# Substitutions in a minibinder against an Actinoplanes Lar family protein

The target is a Lar family restriction alleviation protein from Actinoplanes, or possibly one domain of it. The site of interest comprises an N-terminal helix and a strand from later in the chain.

Target sequence: MGSKRGMFLSALARSIEGGAAPCPMCGKGNLRLRYVADPMSRVGYLDAWCDNCFKGVHVSRASVPDGMRFTPFGDCGEGDVPNCTTVN

Starting minibinder, 76 residues: QVVFDADDSAAESGSFPLEIEFTDSNGNRYVIRIYREDGQYRFYAYNDDGEGAEESEPTLEELMDAAVELMDRLLR

The two are predicted to dock like this:
Amino acid sequence: MGSKRGMFLSALARSIEGGAAPCPMCGKGNLRLRYVADPMSRVGYLDAWCDNCFKGVHVSRASVPDGMRFTPFGDCGEGDVPNCTTVN
Amino acid sequence: QVVFDADDSAAESGSFPLEIEFTDSNGNRYVIRIYREDGQYRFYAYNDDGEGAEESEPTLEELMDAAVELMDRLLR
């Protein structure tokens, strides 16, 4: 019941630490990370999703590491964010 | 800058602190907050009733494994 969530969170952990993170759900995609944050504080949220099956997880608060690209709040235009299914 | 002691200093470490929220089928909200402190990773997990747990591990992957086991128990 929580095993799919657990596998995805473990893959997220590897991705956050800079490692390669194949999607544990489909085995065919890779996890992508997107930070969306306030440019002044660099605090916002993080979405992680598989670029093949589009399963993902939402991290409700994260800071953007120095040098990491992010989308500022308010710049999420049409088509910038894929529709993702949250892994529960 | 944030003035805090070592127990709250995870905001200095990359993406941390992280918060992950989840809701069970009954609508109960649970929060896992993950910190990086003193070369270790720590989480606090709690529900709206204040029930929860904490744990520290040397790697984020080990900490996530522990957090996942807790989430599985809480969502049961």
């Amino acid at each position: 019941m929580g095993s799919k969530r657990g596998m995805f969170l473990s893959a997220l952990a590897r991705s956050i630490e800079g490692g390669a993170a194949p999607c544990p759900m489909c085995g065919k995609g890779n996890l992508r990370l997107r930070y969306v944050a306030d440019p002044m504080s660099r605090v916002g949220y993080l979405d992680a999703w598989c670029d093949n099956c589009f399963k993902g997880v939402h991290v409700s608060r994260a800071s953007v590491p120095d040098g990491m690209r992010f989308t500022p709040f308010g710049d999420c235009g049409e088509g910038d964010v894929p529709n993702c299914t949250t892994v529960n | 800058q944030v003035v805090f002691d070592a127990d709250d200093s995870a905001a200095e470490s990359g993406s941390f602190p992280l918060e992950i929220e989840f809701t069970d089928s009954n609508g109960n909200r649970y929060v896992i907050r993950i910190y990086r402190e003193d070369g270790q990773y720590r989480f606090y997990a709690y529900n709206d009733d204040g029930e929860g747990a904490e744990e520290s591990e040397p790697t984020l992957e080990e900490l996530m494994d522990a957090a996942v086991e807790l989430m599985d128990r809480l969502l049961r």

All structures and outcomes here are computed, with each design judged at its predicted interface, and none is measured. Substitutions always refer to the binder. The starting design, which the model cannot place reliably on the target, is the first running best.

## Leu18Met

Leu18 lies in the binder's first strand and has no assignable contacts yet. The model finds the candidate about as likely to bind as the start. Trading one hydrophobic side chain for another leaves the placement unresolved, and leucine stays.

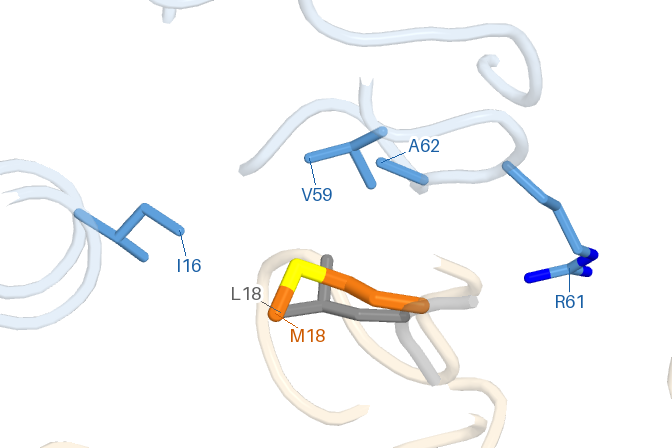
Leu18Met near target Ile16, Val59, Arg61 and Ala62, with the old side chain gray, the new one orange and target residues blue. Here and below, any dashes link polar atoms that lie close in one sampled model; the description keeps to bonds found in a majority of the models.

## Ser15Leu/Glu21Ser

Both residues belong to the first strand, again without known partners. This pair is less likely to bind, by the model, and is dropped. Neither design docks convincingly, so contacts cannot explain the decline.

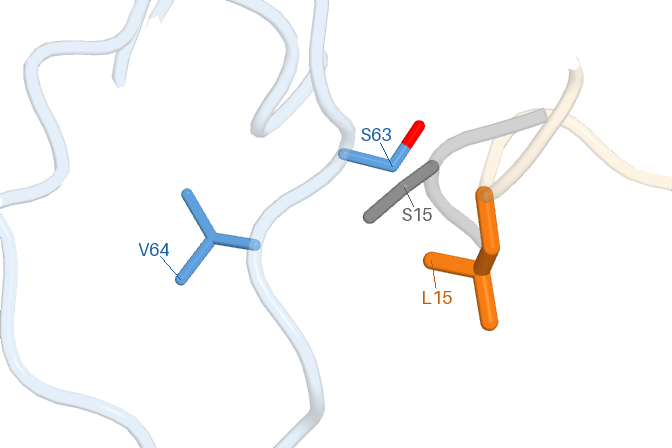
Ser15Leu near target Ser63 and Val64, with the old binder laid onto the new pose.

## Val68Ala

Val68 sits in the binder's helix, with no defined target contact. With alanine, the model rates binding more likely, and the candidate becomes the running best. A credible complex appears, with Ala68 against target Arg5. Valine branches close to the backbone and may have crowded the target helix; alanine also favors helical structure.

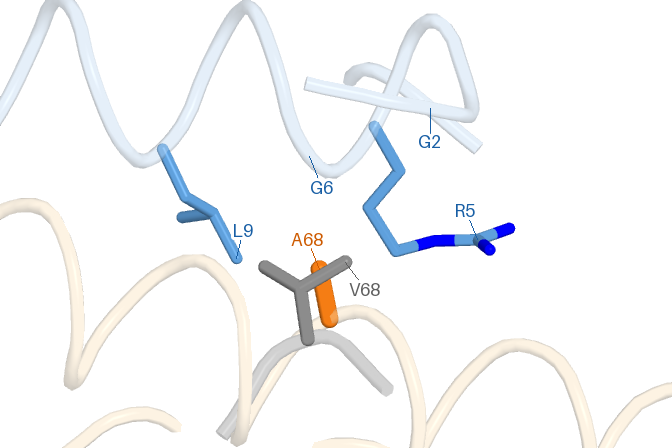
Val68Ala with target Gly2, Arg5, Gly6 and Leu9.

## Glu12Lys

Glu12 is a loop residue with no lasting hold on the target. Reversing its charge leaves the modelled likelihood of binding about the same. The pose moves, but lysine finds no consistent partner either, which probably explains the indifference. Glu12 stays.

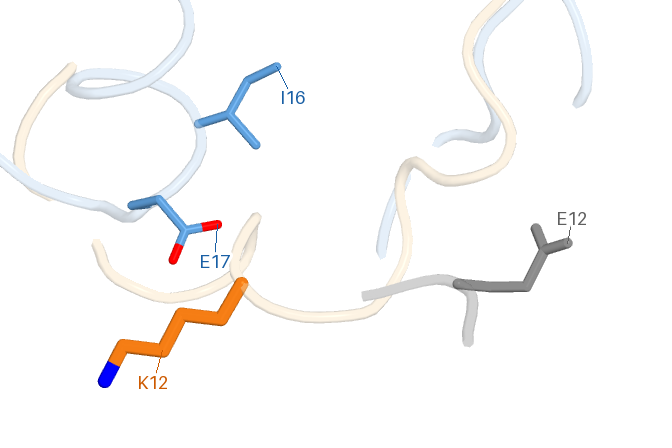
Glu12Lys near target Ile16 and Glu17, with the old binder laid onto the new pose.

## Leu60Phe

Leu60, in the binder's helix, rests against target Ala13 and Glu17. Phenylalanine makes binding less likely in the model and is not kept. The placement becomes uncertain, perhaps because the ring fits poorly where leucine meets the target helix.

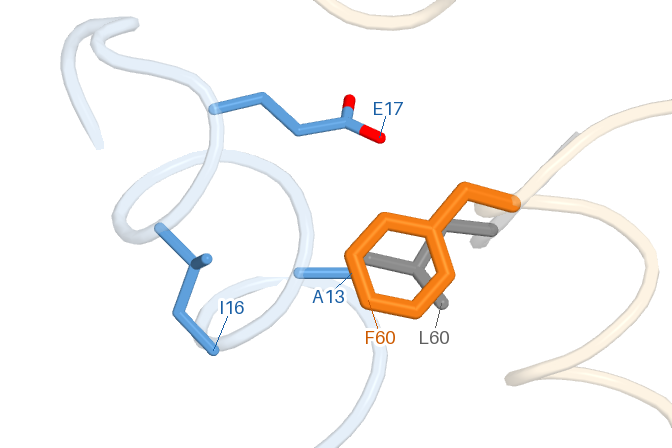
Leu60Phe with target Ala13, Ile16 and Glu17.

## Asp72Trp

Further along the helix, Asp72 hydrogen-bonds to target Ser3 and forms a salt bridge with target Arg5. By the model, the candidate is far less likely to bind, and it is discarded. No reliable complex remains. Tryptophan removes the negative charge and adds considerable bulk, either of which could disturb this polar patch.

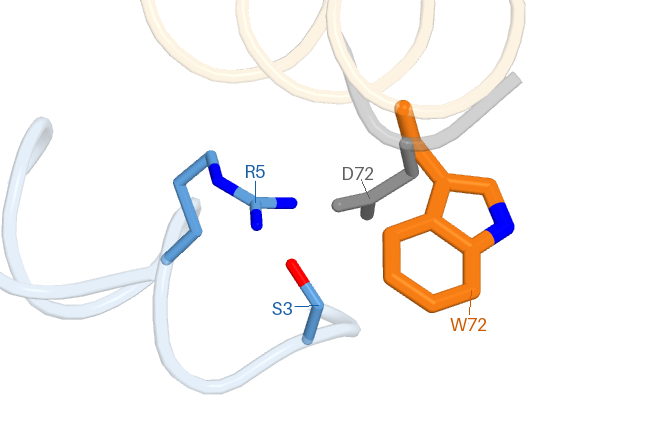
Asp72Trp near target Ser3 and Arg5, with the variant laid onto the earlier design's pose.

## Glu61Asp/Met71Glu

In the binder's helix, Glu61 lies along target Arg14 and forms a salt bridge with it, while Met71 contacts target Arg5. The predicted chance of binding falls sharply, so both original residues stay. The model loses its clear docking position. Aspartate may be too short to reach Arg14 well, or glutamate may replace methionine's packing poorly; the pair cannot separate these explanations.

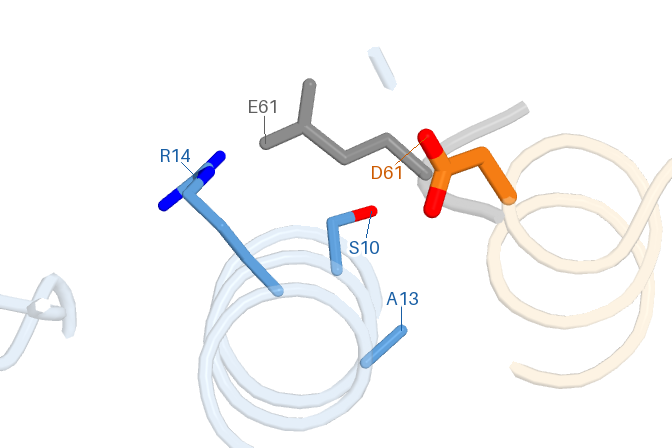
Glu61Asp with target Ser10, Ala13 and Arg14.

## Glu21Lys

Glu21, on the first strand, leans on target Ser60. The lysine candidate is about as likely to bind, by the model, and is not adopted. Lys21 keeps that contact, although binder Ile20 loses touch with target Val59. Charge seems to matter little here.

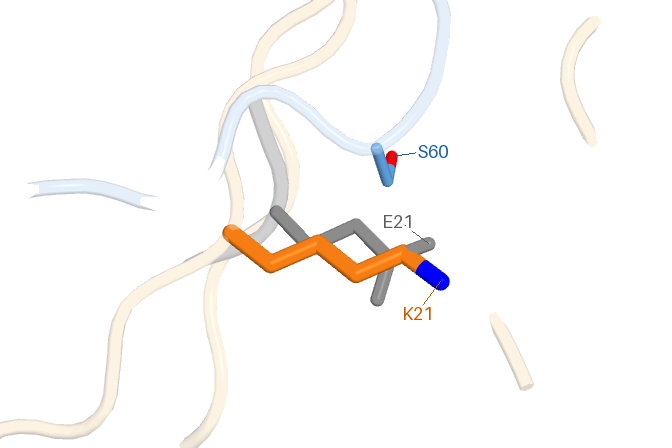
Glu21Lys beside target Ser60.

## Glu21Gln

The same glutamate beside target Ser60 now becomes its neutral amide. The model sees essentially no change in the likelihood of binding, and Glu21 remains. Glutamine also reaches Ser60, suggesting that long polar side chains of any charge can serve.

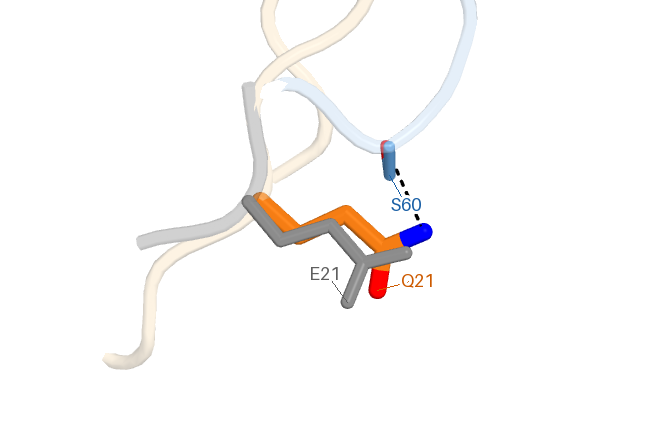
Glu21Gln beside target Ser60.

## Ser15Val/Ala68Met

Binder Ser15 hydrogen-bonds to target Tyr35 and pairs through its backbone with target Ser63, while Ala68 meets target Arg5. Together the substitutions make binding far less likely in the model, and neither is retained. The complex is no longer well defined. Valine lacks serine's hydroxyl and methionine may crowd the target helix, but their separate effects are unknown.

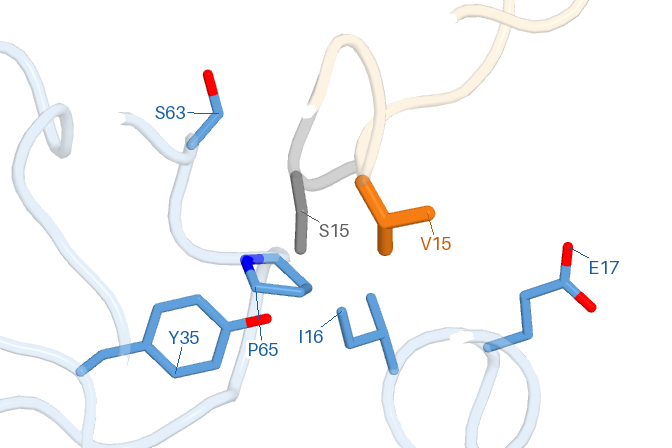
Ser15Val with target Ile16, Glu17, Tyr35, Ser63 and Pro65.

## Leu60Met

This candidate revisits Leu60 and its contacts with target Ala13 and Glu17. It is less likely to bind, by the model, so leucine stays. As with phenylalanine, the docking becomes unreliable. Hydrophobicity alone appears insufficient, and leucine's compact, branched shape may be what fits.

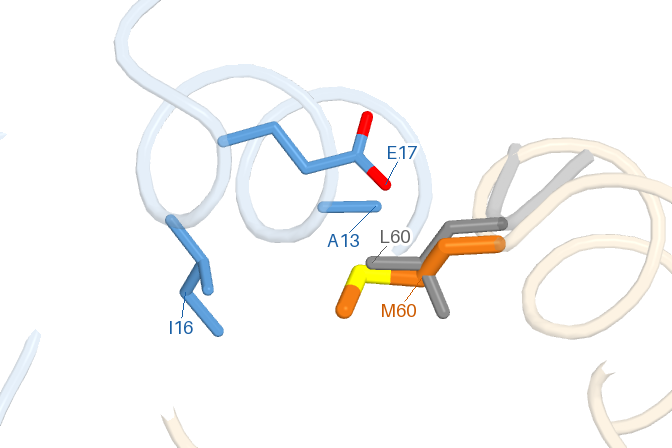
Leu60Met with target Ala13, Ile16 and Glu17.

## Ser15Glu

Here Ser15, bonded to target Tyr35 and Ser63, changes alone. Modelled binding becomes less likely, and serine is kept. The model cannot settle on a placement. Every candidate with a larger residue here has fared worse, consistent with a preference for a small side chain, though only this one isolates the position.

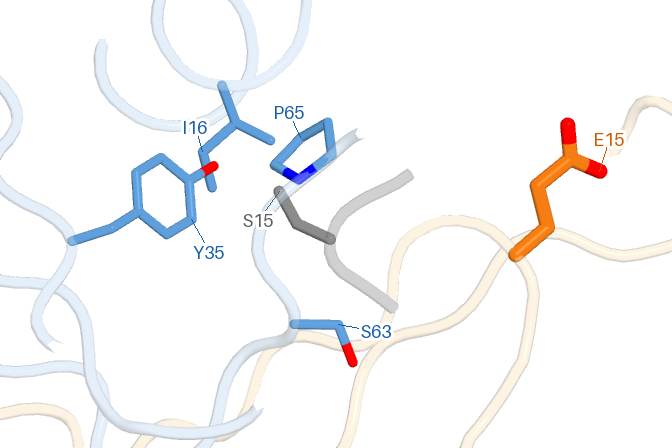
Ser15Glu near target Ile16, Tyr35, Ser63 and Pro65, with the variant laid onto the earlier design's pose.

## Pro17Ile

Pro17, within the first strand, touches target Arg61 and makes a backbone hydrogen bond to it. The isoleucine candidate is far more likely to bind, by the model, and takes over as the running best.

The pose shifts, and Ile17 pairs backbone to backbone with target Ser63. Binder Phe16 gains contact with target Arg61 and Ala62, plus a backbone hydrogen bond to Ser63. Binder Ser15 gives up its bonds to Tyr35 and Ser63, and binder Glu19 loses its backbone pairing with target Ser60. Proline has no backbone NH to donate, whereas isoleucine has one and favors strands. The change probably lets the two strands pair in a better register.

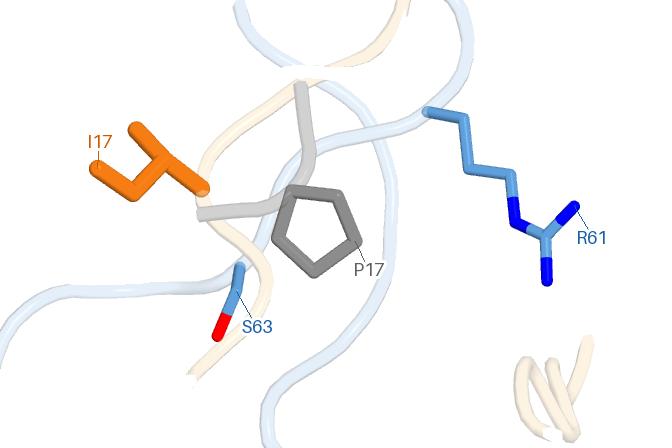
Pro17Ile with target Arg61 and Ser63.

## Ala68Asn

In the shifted pose, Ala68 only grazes target Gly6. Asparagine raises the predicted likelihood of binding and is carried forward. Asn68 sits against Gly6 and hydrogen-bonds to its backbone and to target Ser10. Binder Met64 also gains contact with Ser10, while Met71 loses its packing against target Arg5 and Asp72 loses its salt bridge there.

Glycine leaves the helix backbone exposed, and a short amide seems well suited to reach it. Unlike the original valine, asparagine offers hydrogen bonds without branching next to its own backbone.

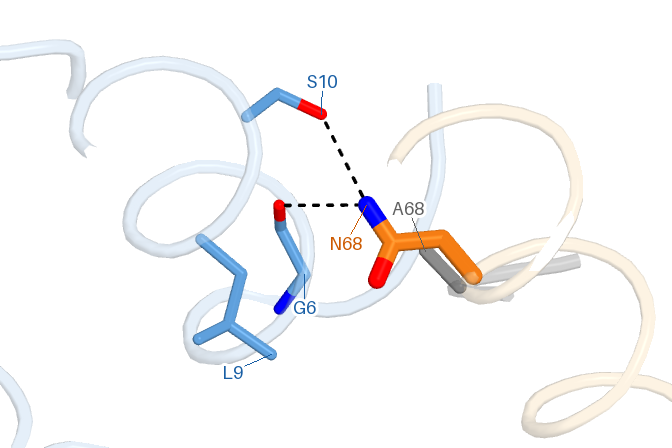
Ala68Asn with target Gly6, Leu9 and Ser10.

## Leu75Ala/Arg76Gln

Leu75 ends the binder's helix and Arg76 follows it, neither in regular contact with the target. The model judges this candidate more likely to bind, making it the running best. The new residues also lack lasting contacts, so the interface does not explain the gain, and neither can be credited alone.

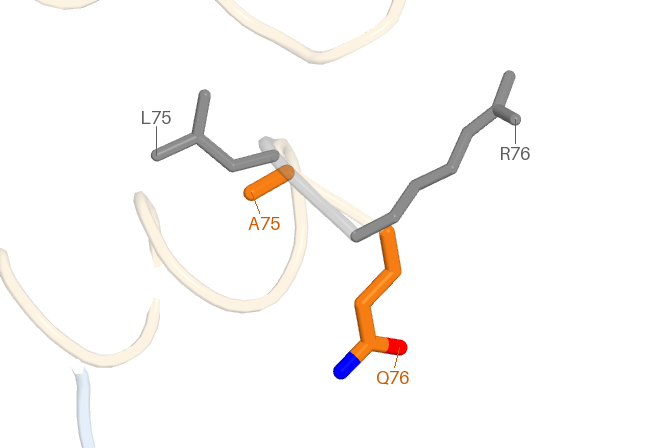
Leu75Ala/Arg76Gln, with no target residue close enough to be drawn.

## Tyr46Trp/Met71Val

Tyr46, in the third strand, has no persistent target partner, and Met71 just brushes target Arg5 and Leu9. Binding is far less likely with this pair, by the model, and it is set aside. Neither new residue holds onto the target, although binder Phe22 now meets Arg5. These small contact changes hardly explain so large a drop. Tryptophan might disturb the binder's own packing, or valine its helix.

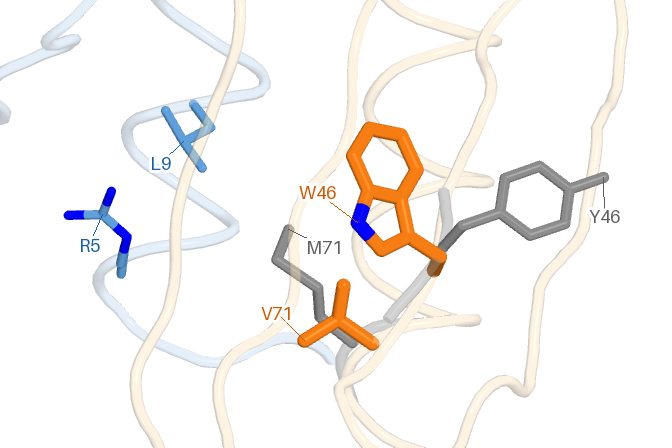
Tyr46Trp/Met71Val with target Arg5 and Leu9.

## Phe16Leu/Met64Leu

Phe16 spreads over target Arg61, Ala62 and Ser63, while Met64 in the helix covers target Leu9, Ser10 and Ala13. The model makes this candidate much less likely to bind, so the running best stands.

Leu16 keeps the Arg61 contact and a backbone hydrogen bond to Ser63, but no longer lies against Ala62 or Ser63. Leu64 misses Ser10. Binder Leu18 also loses target Ala62, and binder Glu61 comes close to the like-charged target Glu17. Thinner packing and charge repulsion plausibly contribute, though neither substitution is tested alone.

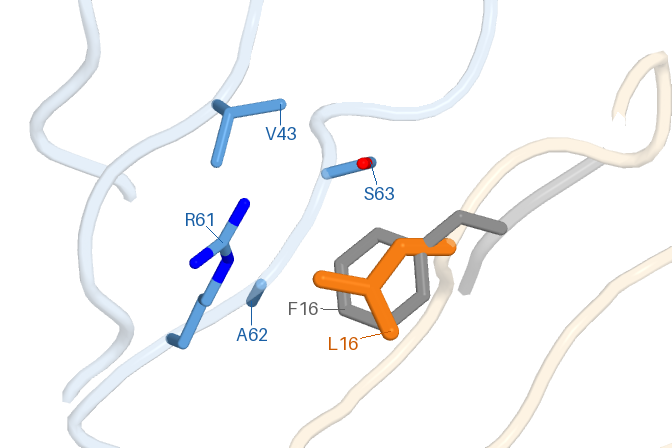
Phe16Leu with target Val43, Arg61, Ala62 and Ser63.

## Leu18Gly

Leu18 now nestles against target Val59 and Ala62. Glycine lowers the modelled chance of binding and is not adopted. Gly18 makes only glancing contact with target Arg61 and Ala62. Binder Phe16 gains target Val43 but loses its packing against Ser63, and Met64 loses target Ala13. Removing the side chain probably leaves a hydrophobic gap and loosens the strand.

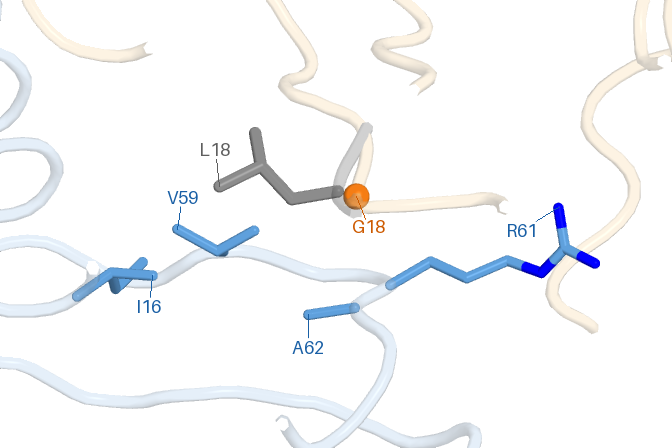
Leu18Gly with target Ile16, Val59, Arg61 and Ala62.

## The overall best design

The best design carries Pro17Ile/Val68Asn/Leu75Ala/Arg76Gln, with position 68 reached by way of alanine. By the model, it is far more likely to bind than the start, and its interface is predicted with confidence.

Final sequence: QVVFDADDSAAESGSFILEIEFTDSNGNRYVIRIYREDGQYRFYAYNDDGEGAEESEPTLEELMDAANELMDRLAQ

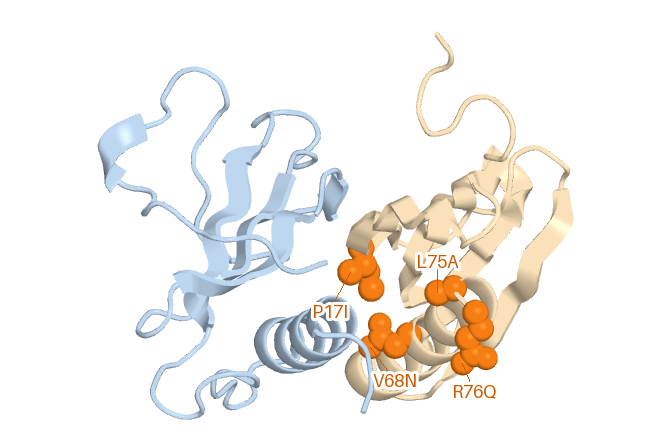
The final complex, with the target pale blue, the binder pale orange and side chains that differ from the start as orange spheres.

## What this target wants from a binder

Along the target strand, the predictions favor a binder strand with its backbone free to pair: Ile17 with target Ser63, and Glu19 with target Arg61, where it also forms a salt bridge. Hydrophobic side chains flank this pairing, with Phe16 over target Arg61 to Ser63 and Leu18 against target Val59 and Ala62. Binder Phe4 and Ile20 add contacts with target Arg61 and Leu9, respectively, though neither was varied. Position 21 tolerated several long polar residues in the earlier pose.

Along the target helix, they favor Leu60 against target Ala13, Ile16 and Glu17, and Met64 across target Leu9, Ser10 and Ala13. Polar residues complete this face: Glu61 pairs with target Arg14, Asp65 bonds to target Ser10, and Asn68 reaches Ser10 and the Gly6 backbone. The cases for Phe16, Glu61 and Met64 rest on contacts and paired substitutions. Ala75 and Gln76 are favored together, for reasons unknown.

The predictions argue against proline at binder position 17, glycine at 18 and valine at 68. In the earlier pose, they also disfavor phenylalanine or methionine at 60, glutamate at 15 and tryptophan at 72.